# Designing a minibinder against a JAB domain-containing protein

A protein surface that mixes greasy side chains with polar groups poses a double problem: a binder must cover the first closely while replacing the hydrogen bonds that the second make with water. Here that surface is formed by helices and loops of a JAB domain-containing protein from Oscillospiraceae, and the binder is a helical protein of 85 residues.

Target sequence: MRKTPIGTFTAPADFLPELPEAHSGFEMALPKIPMHILMFIINFFQKLSDRFELEALVHILYDTVRRKYAIRVPRQELTHVSVRSVMEEEYPEHMIHVMDIHSHNTMPAKFSPVDDDDEKATRLYAVVGRLDKVFPDITVRASCAGKFICLKPQDVFETSFKAYPYPSIWDEKIDLLSVRACPELPESCTPPERRENRE

Starting binder: EEEDYMNNFALQRFERAKKFAKKKGLSKEEFVKLIIDFVKNMQEQFGLDPKELEILLNAFESTIFKTFGGGAVEFFKALFKALEQ

Computed backbone of the complex, before any changes:
Amino acid sequence: MRKTPIGTFTAPADFLPELPEAHSGFEMALPKIPMHILMFIINFFQKLSDRFELEALVHILYDTVRRKYAIRVPRQELTHVSVRSVMEEEYPEHMIHVMDIHSHNTMPAKFSPVDDDDEKATRLYAVVGRLDKVFPDITVRASCAGKFICLKPQDVFETSFKAYPYPSIWDEKIDLLSVRACPELPESCTPPERRENRE
Amino acid sequence: EEEDYMNNFALQRFERAKKFAKKKGLSKEEFVKLIIDFVKNMQEQFGLDPKELEILLNAFESTIFKTFGGGAVEFFKALFKALEQ
């Protein structure tokens, strides 16, 4: 068992006693990355791919003072088939470098042998492929000094589509959702010719 | 807010789907299927639980209704139920 700023790694029996449970080799120590962070990055990658056919690299940091994730685009050289960081970024001590995420344009979201050679730092790594789709494919792994543990996107990213508690008075300001709740839709369910009366 | 975030997310993906559909000349039925394929992709990659899936579907239904009206919403519901597991 190895604790790191991003999480806890559990090694196979080769290097440690028999695992008490073969449940996972990695458990995140930080909050899962909010989906909106991922969406900013995907929008950026899709724009570059759609317009220029360029791959890109982004860093995801965790600010331990503000307790928030941040996105940084390191200085990099981009080509149609590669991305190369010009210089290792030096971040303040309170900013944990949590993940490197890079794109593969319209190719599958698969880590390459070059990625394997490069991804030695202990952190999370993701590759985004099939940027031609409405939502691309994403493959995620953790590296513990170059030893990889495959993860599912849901292990790292918060898919918090949950309804959060809110003041009941807000209900008076919403349009009704029509998925399953409008079998008796009044004729007023056609979209009104409304303008900006929402926040 | 969760609801504002979901509507914004759905709108962004809807607009990308619109650009794709316009470029390819897709019919309304083909477009709705593209949205359903996206929802299935999200479920497969992120393991959405039933409540999360419902929230995402509700956001898309609202956007489909505003764009294409109630007939498109009924088609979306029917197609999703046909694909339910």
């Amino acid at each position: 068992m190895r604790k790191t700023p991003i999480g806890t790694f559990t090694a196979p029996a080769d290097f440690l006693p028999e695992l008490p449970e073969a449940h996972s080799g990695f458990e995140m120590a930080l909050p899962k990355i909010p989906m909106h962070i991922l969406m900013f990055i995907i929008n950026f990658f899709q724009k570059l791919s759609d317009r220029f056919e360029l791959e890109a690299l982004v860093h995801i940091l965790y600010d331990t003072v503000r307790r928030k994730y941040a996105i940084r685009v390191p200085r990099q050289e981009l080509t149609h088939v590669s991305v190369r960081s010009v210089m290792e970024e030096e971040y303040p001590e309170h900013m944990i470098h949590v993940m490197d995420i890079h794109s593969h344009n319209t190719m599958p979201a698969k880590f390459s042998p070059v990625d394997d050679d490069d991804e030695k730092a202990t952190r999370l790594y993701a590759v985004v492929g099939r940027l031609d789709k409405v939502f691309p494919d994403i493959t995620v792994r953790a590296s513990c000094a170059g030893k990889f543990i495959c993860l599912k996107p849901q292990d790292v990213f918060e898919t918090s589509f949950k309804a959060y508690p809110y003041p009941s008075i807000w209900d008076e300001k919403i349009d009704l959702l029509s998925v399953r709740a409008c079998p008796e839709l009044p004729e007023s369910c056609t979209p009104p010719e409304r303008r900006e009366n929402r926040e | 807010e969760e609801e504002d975030y979901m509507n914004n997310f759905a709108l962004q993906r809807f607009e990308r789907a619109k650009k794709f559909a316009k470029k390819k000349g897709l019919s309304k039925e083909e477009f709705v299927k593209l949205i359903i394929d996206f929802v299935k992709n999200m479920q497969e990659q992120f393991g959405l639980d039933p409540k999360e899936l419902e929230i995402l579907l509700n956001a898309f239904e609202s956007t489909i209704f505003k764009t294409f009206g109630g007939g498109a919403v009924e088609f979306f519901k029917a197609l999703f139920k046909a694909l339910e597991q």

Every structure and every effect on binding described here is a computer prediction, with nothing measured. Each variant is made from, and compared with, the best design so far, called the parent. Mutations are always in the binder, and target residues are identified as such.

In the starting model, binder helix 1 lies against the target helix bearing M39, N43, Q46 and D50. Binder helix 2 meets the target loop around V134 and F135, and helix 3 reaches the target loop around F161.

1. With R13N in helix 1 and F65M in helix 3, computed binding goes down, and the parent stays. R13 packs on target M39 and V134 and hydrogen-bonds to target N43, Q46 and the V134 backbone, while F65 rests on target T190 and P191. Asparagine is probably too short to span the arginine's partners, but the variant has no reliable pose and the two mutations cannot be separated.

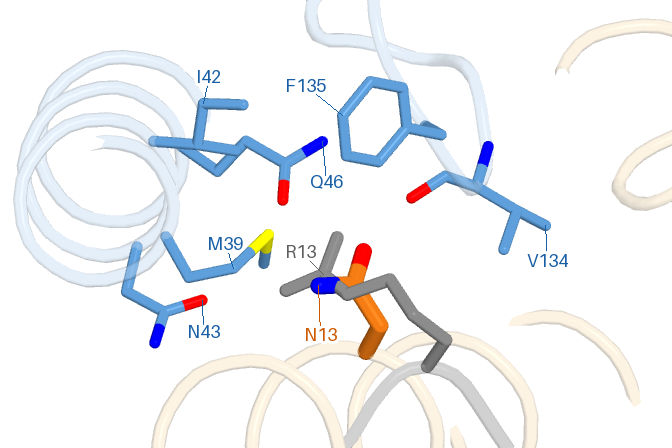
R13N laid onto the parent's pose, with the old side chain in gray, the new one in orange, and target residues including M39, N43, Q46 and V134 in blue. These views use one predicted model apiece and draw its polar contacts as dashes; the text goes by what most predictions agree on, which may be fewer bonds.

2. R16L, L48I, E52D and N58S send computed binding far down and are dropped. In the parent, R16 of helix 1 forms a salt bridge with target D50 and hydrogen-bonds to target Q46 and the backbone of L131 and K133. Leucine can do none of this, making it a likely culprit, though no trustworthy pose emerges. The variant also alters L48 and E52, which touch target T159 and F161; N58 has no steady contact.

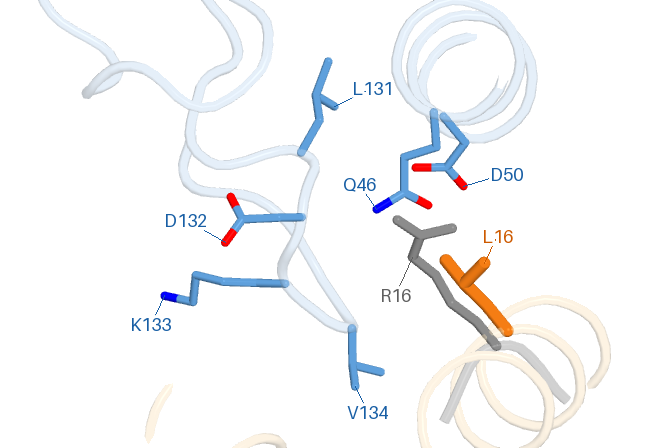
R16L laid onto the parent's pose, near target Q46, D50, L131, K133 and V134.

3. Combining E3Y, R13M, R16V and F46L also takes computed binding far down, so the parent stands. E3 has no lasting contact, but both arginines give up their hydrogen-bonding groups. F46 in helix 2 loses the ring that sits among target M35, L38, F135, P153 and T159. Any of these losses could matter, and the model cannot place the binder with confidence.

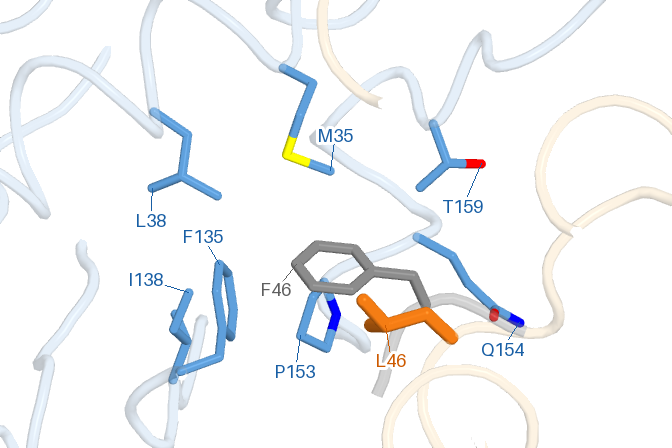
F46L laid onto the parent's pose, among target M35, L38, F135, P153 and T159.

4. For A17Q and K77F, computed binding goes down sharply, and neither is kept. A17 in helix 1 packs on target V134, whereas K77 in helix 4 has no steady contact. Glutamine may crowd a space suited to a methyl group, although without a dependable pose an effect of K77F on the fold remains possible.

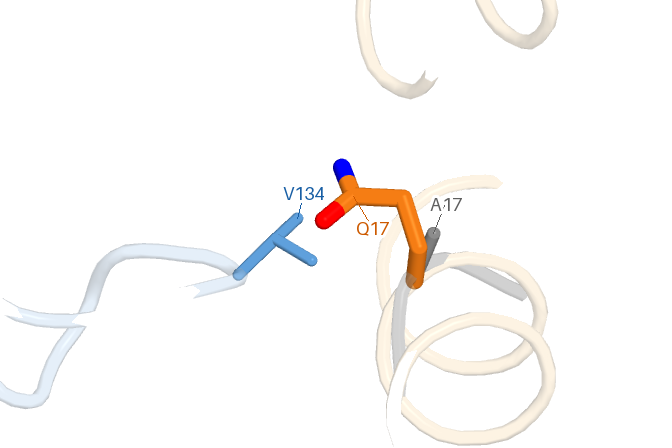
A17Q laid onto the parent's pose, beside target V134.

5. F20I and F65T bring computed binding far up, and this variant becomes the parent. F20 in helix 1 only grazes target D132, but I20 packs on target K133 and V134. T65 gives up the contact with target T190 and P191, the pose shifts, and R16 loses its hydrogen bond to target Q46. The compact, branched isoleucine plausibly fits the loop better than a ring, though either mutation could drive the gain.

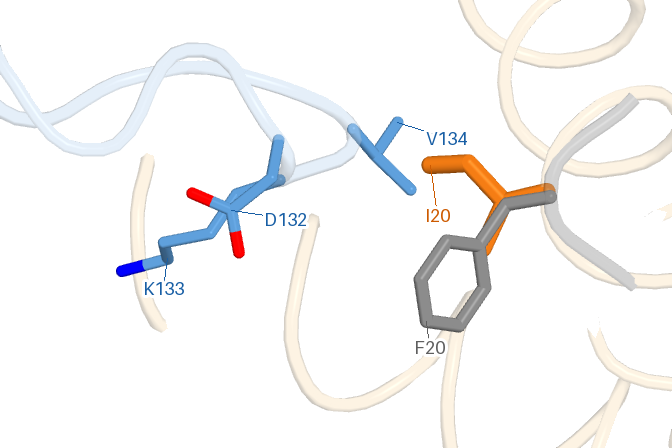
F20I with the old binder laid onto the new pose, near target D132, K133 and V134.

6. Under M6Q, L34Y, E54D and L57G, computed binding goes down, leaving variant 5 as the parent. Position 6 in helix 1 trades target F161 for Y164, while Y34 in helix 2 still packs on target V134. The pose shifts, and R16 regains its bond to target Q46. Positions 54 and 57 have no steady contact before or after, but glycine at 57 may destabilize helix 3.

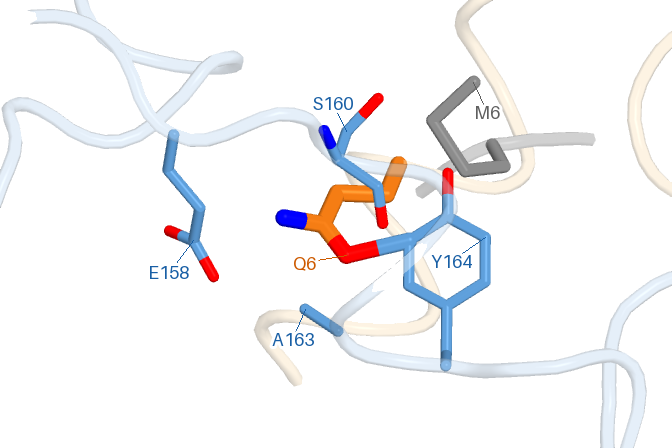
M6Q with the old binder laid onto the new pose, near target S160, A163 and Y164.

7. Next come E2A, Y5F, F9L and E52I: computed binding goes up, and all are carried forward. In a shifted pose, F5 loses the tyrosine's hydrogen bond to the target H36 backbone, but keeps target M35 and H36 and adds F161 and Y166. L9 retains target M39 while releasing F135. A2 now touches target F161, and I52 packs on it as E52 did, although I55 loses that ring and A17 loses its packing on target V134. Surrounding an aromatic ring with nonpolar groups in place of charges may explain the net gain.

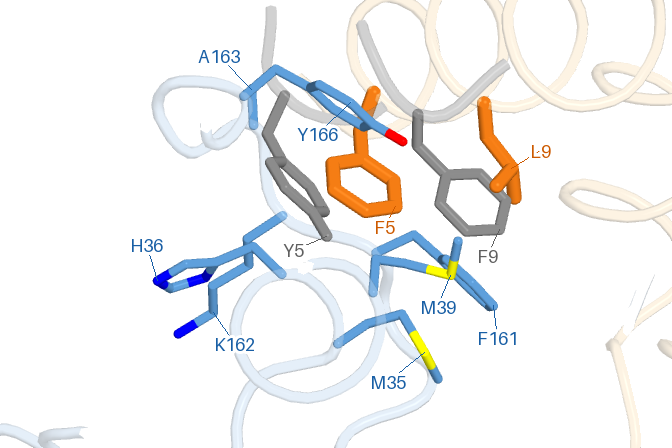
Y5F and F9L with target M35, H36, M39, F161 and Y166.

8. After D49S, F60L and G70T, computed binding goes up again, giving a new parent. None of these positions, in a loop, helix 3 and helix 4 respectively, has a steady target contact before or after. Elsewhere, binder Q45 gains packing on target D137 and binder K19 loses a salt bridge with target D50. The contacts do not explain the improvement.

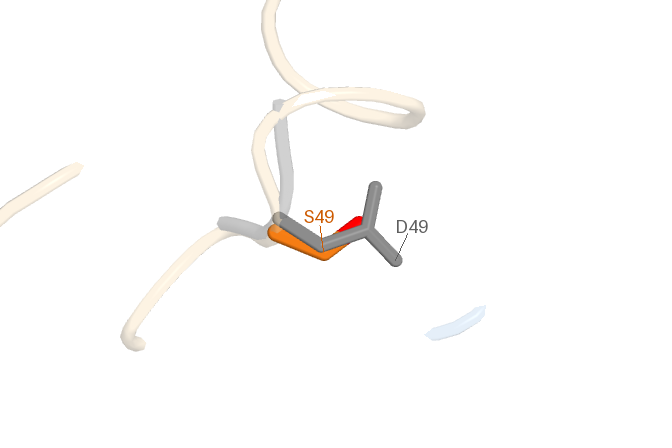
D49S, with no target residue close enough to be drawn.

9. I35V, N41S and T65R leave computed binding about the same and are not adopted. N41 in helix 2 hydrogen-bonds to the target F135 backbone, whereas the shorter serine only brushes target F135 and P136. Binder Q45 also loses target D137, and positions 35 and 65 remain off the interface. The N41 bond appears dispensable.

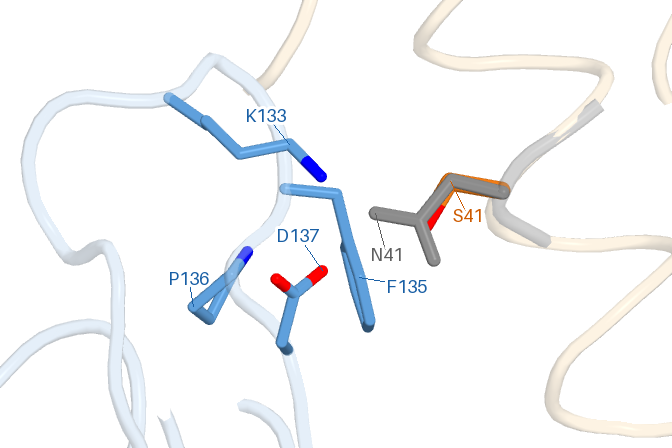
N41S near target K133, F135, P136 and D137.

10. With E1S and I36V, computed binding holds roughly level, and variant 8 remains the parent. The binder's first residue only skims the target F161 loop in either form, and position 36 in helix 2 has no steady contact. Binder F5 adds target P165 and binder F46 adds target I138, without evident benefit.

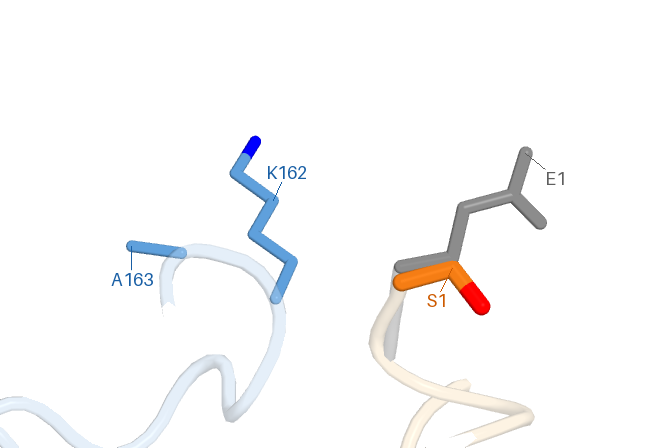
E1S beside target K162 and A163.

11. E1S, M6A and A72G make little difference to computed binding, so the parent is unchanged. A6 still packs on target F161, suggesting that methionine's length is unnecessary; S1 stays marginal, and position 72 has no steady contact. Binder R13 gains target M39 and binder F46 gains target F157, while binder N41, Q45 and L48 lose their contacts with target F135, D137 and F161, respectively.

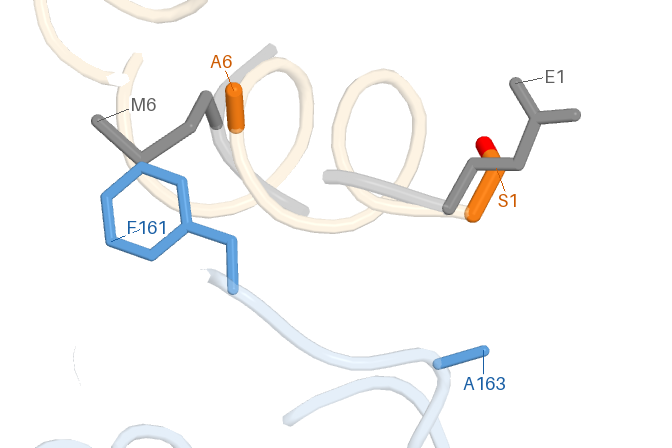
E1S and M6A beside target F161 and A163.

12. When E1S joins Q45F, F46L and L48Y, computed binding goes far down, and the variant is set aside. The binder adopts a different pose. F45 takes over much of F46's pocket, packing on target M35, L38, F135, I138 and P153, but lacks the glutamine's hydrogen bonds to the backbone of target P136 and I138. L46 and Y48 make only glancing contact, and S1 no steady contact. Filling the pocket from the neighboring position seems a poor substitute for the original arrangement.

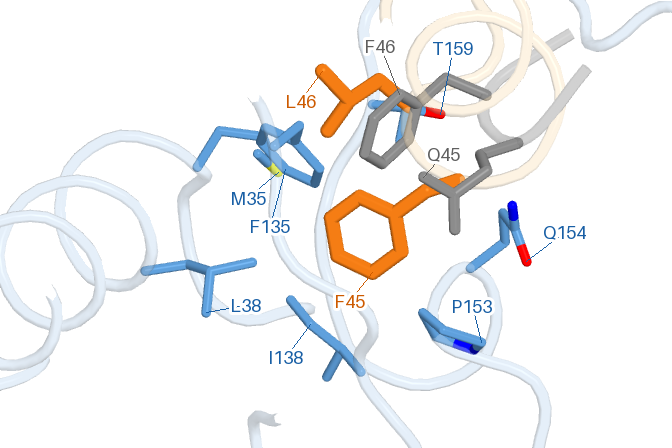
Q45F and F46L with the old binder laid onto the new pose, among target M35, L38, F135, I138 and P153.

13. K19R with I36V leaves computed binding essentially where it was, and the parent is retained. Neither position holds a steady target contact before or after these conservative swaps. Binder N41 loses its bond to the target F135 backbone, again at no apparent cost.

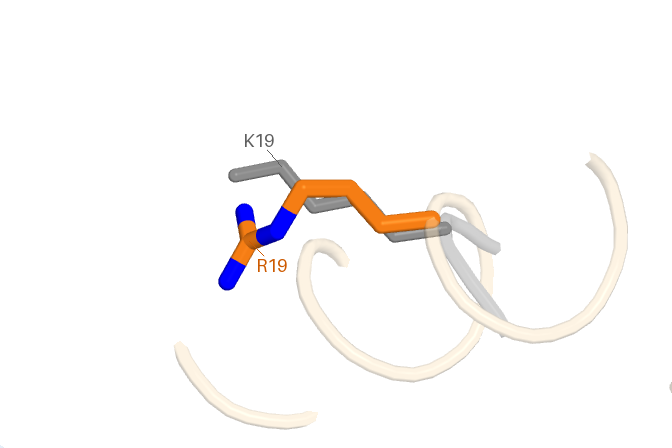
K19R, with no target residue near enough to be drawn.

14. For Q12E and E54K, computed binding is about unchanged, and neither passes into the parent. Q12 in helix 1 packs on target W170, while E12 hydrogen-bonds to target N43 and Y166 and packs on the latter. Position 54 stays out of contact. Binder F5 and F46 gain packing, and binder N41, M42 and Q45 lose contacts. New hydrogen bonds need not pay, perhaps because a carboxylate must shed water to form them.

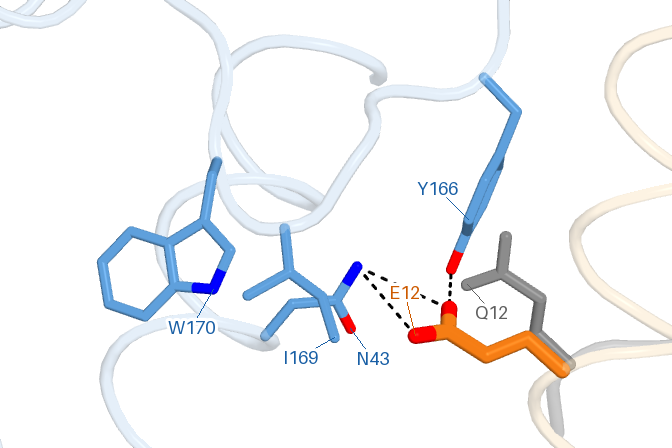
Q12E near target N43, Y166 and W170.

15. F38V and F46V, both in helix 2, drive computed binding far down and are discarded. In the parent, F38 covers target V134 and F135, and F46 fills the pocket on the other side of target F135. No credible pose remains. Valine probably leaves these spaces underfilled and is also less favorable in a helix, but the share due to each mutation is unknown.

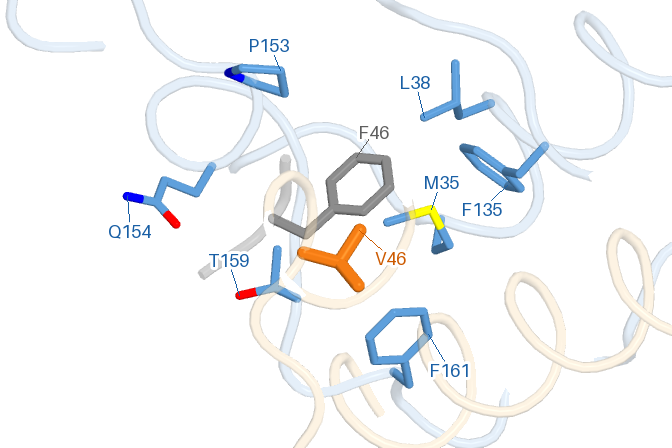
F46V laid onto the parent's pose, among target M35, L38, F135, P153 and T159.

16. With A2I, F5Y and R16K, computed binding goes down steeply, and the parent stays. K16 keeps the salt bridge with target D50 and the packing on target Q46 and V134, but loses the hydrogen bonds to the backbone of target L131 and K133. Y5 loses target M35, binder M42 loses target F161, and position 2 remains marginal. Arginine's broad guanidinium group may supply something that charge alone cannot, though F5Y could also contribute.

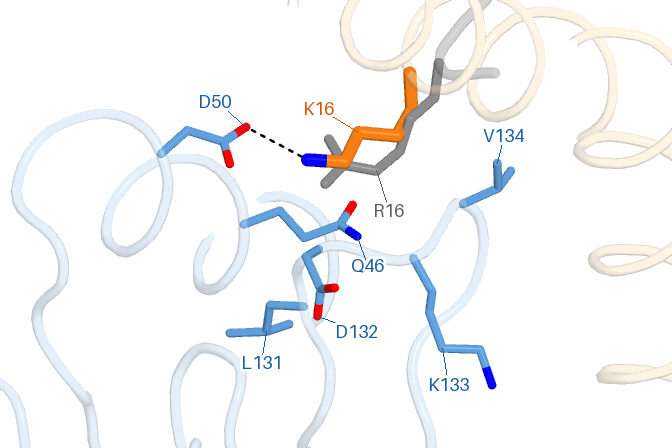
R16K near target Q46, D50, L131, K133 and V134.

17. R13A and A17D take computed binding far down and are not kept. Alanine cannot reproduce R13's hydrogen bonds to target N43, Q46 and the V134 backbone. Aspartate puts a charge where A17 lightly touches the nonpolar side chain of target V134. Both are plausible causes, and there is no reliable pose to distinguish them.

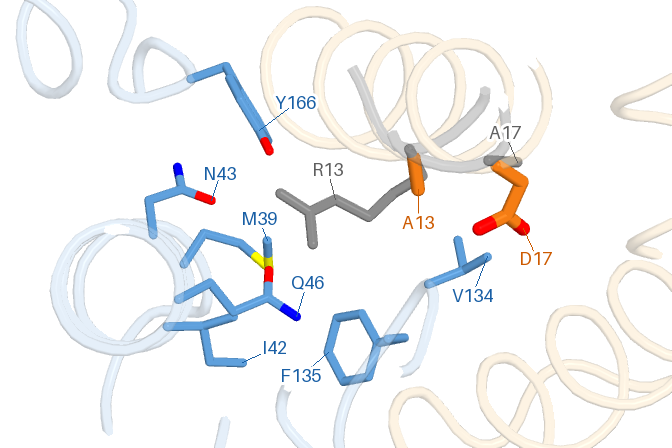
R13A and A17D laid onto the parent's pose, near target N43, Q46 and V134.

The best design is variant 8, which carries E2A, Y5F, F9L, F20I, D49S, E52I, F60L, F65T and G70T. Its computed binding is far above that of the starting design, and its interface is predicted with confidence.

Final binder: EAEDFMNNLALQRFERAKKIAKKKGLSKEEFVKLIIDFVKNMQEQFGLSPKILEILLNALESTITKTFGTGAVEFFKALFKALEQ

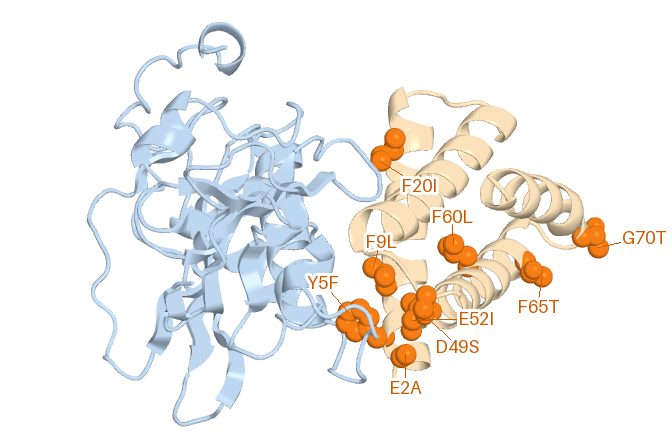
The whole final complex, with the target in pale blue, the binder in pale orange, and side chains that differ from the start as orange spheres.

What does this target want from a binder? Since every mutation came with others, the answer is inferred from patterns. The predictions favor arginines at binder positions 13 and 16, reaching target N43, Q46, D50 and the backbone of the loop from L131 to V134. They favor phenylalanines at 38 and 46 around target F135, with Q45 bonding to the nearby target backbone. Around target V134, they favor a compact hydrophobic residue such as isoleucine at 20 and a small alanine at 17. Nonpolar F5, L9, M42, L48 and I52 complete the cover over target M35, M39 and F161.

Binder positions 1, 12, 19, 36 and 41 appear tolerant of the changes tried, as does position 6 of alanine. The predictions argue against replacing either arginine, even with lysine at 16, against shrinking the rings at 38 and 46, and against placing a larger polar or charged side chain at 17.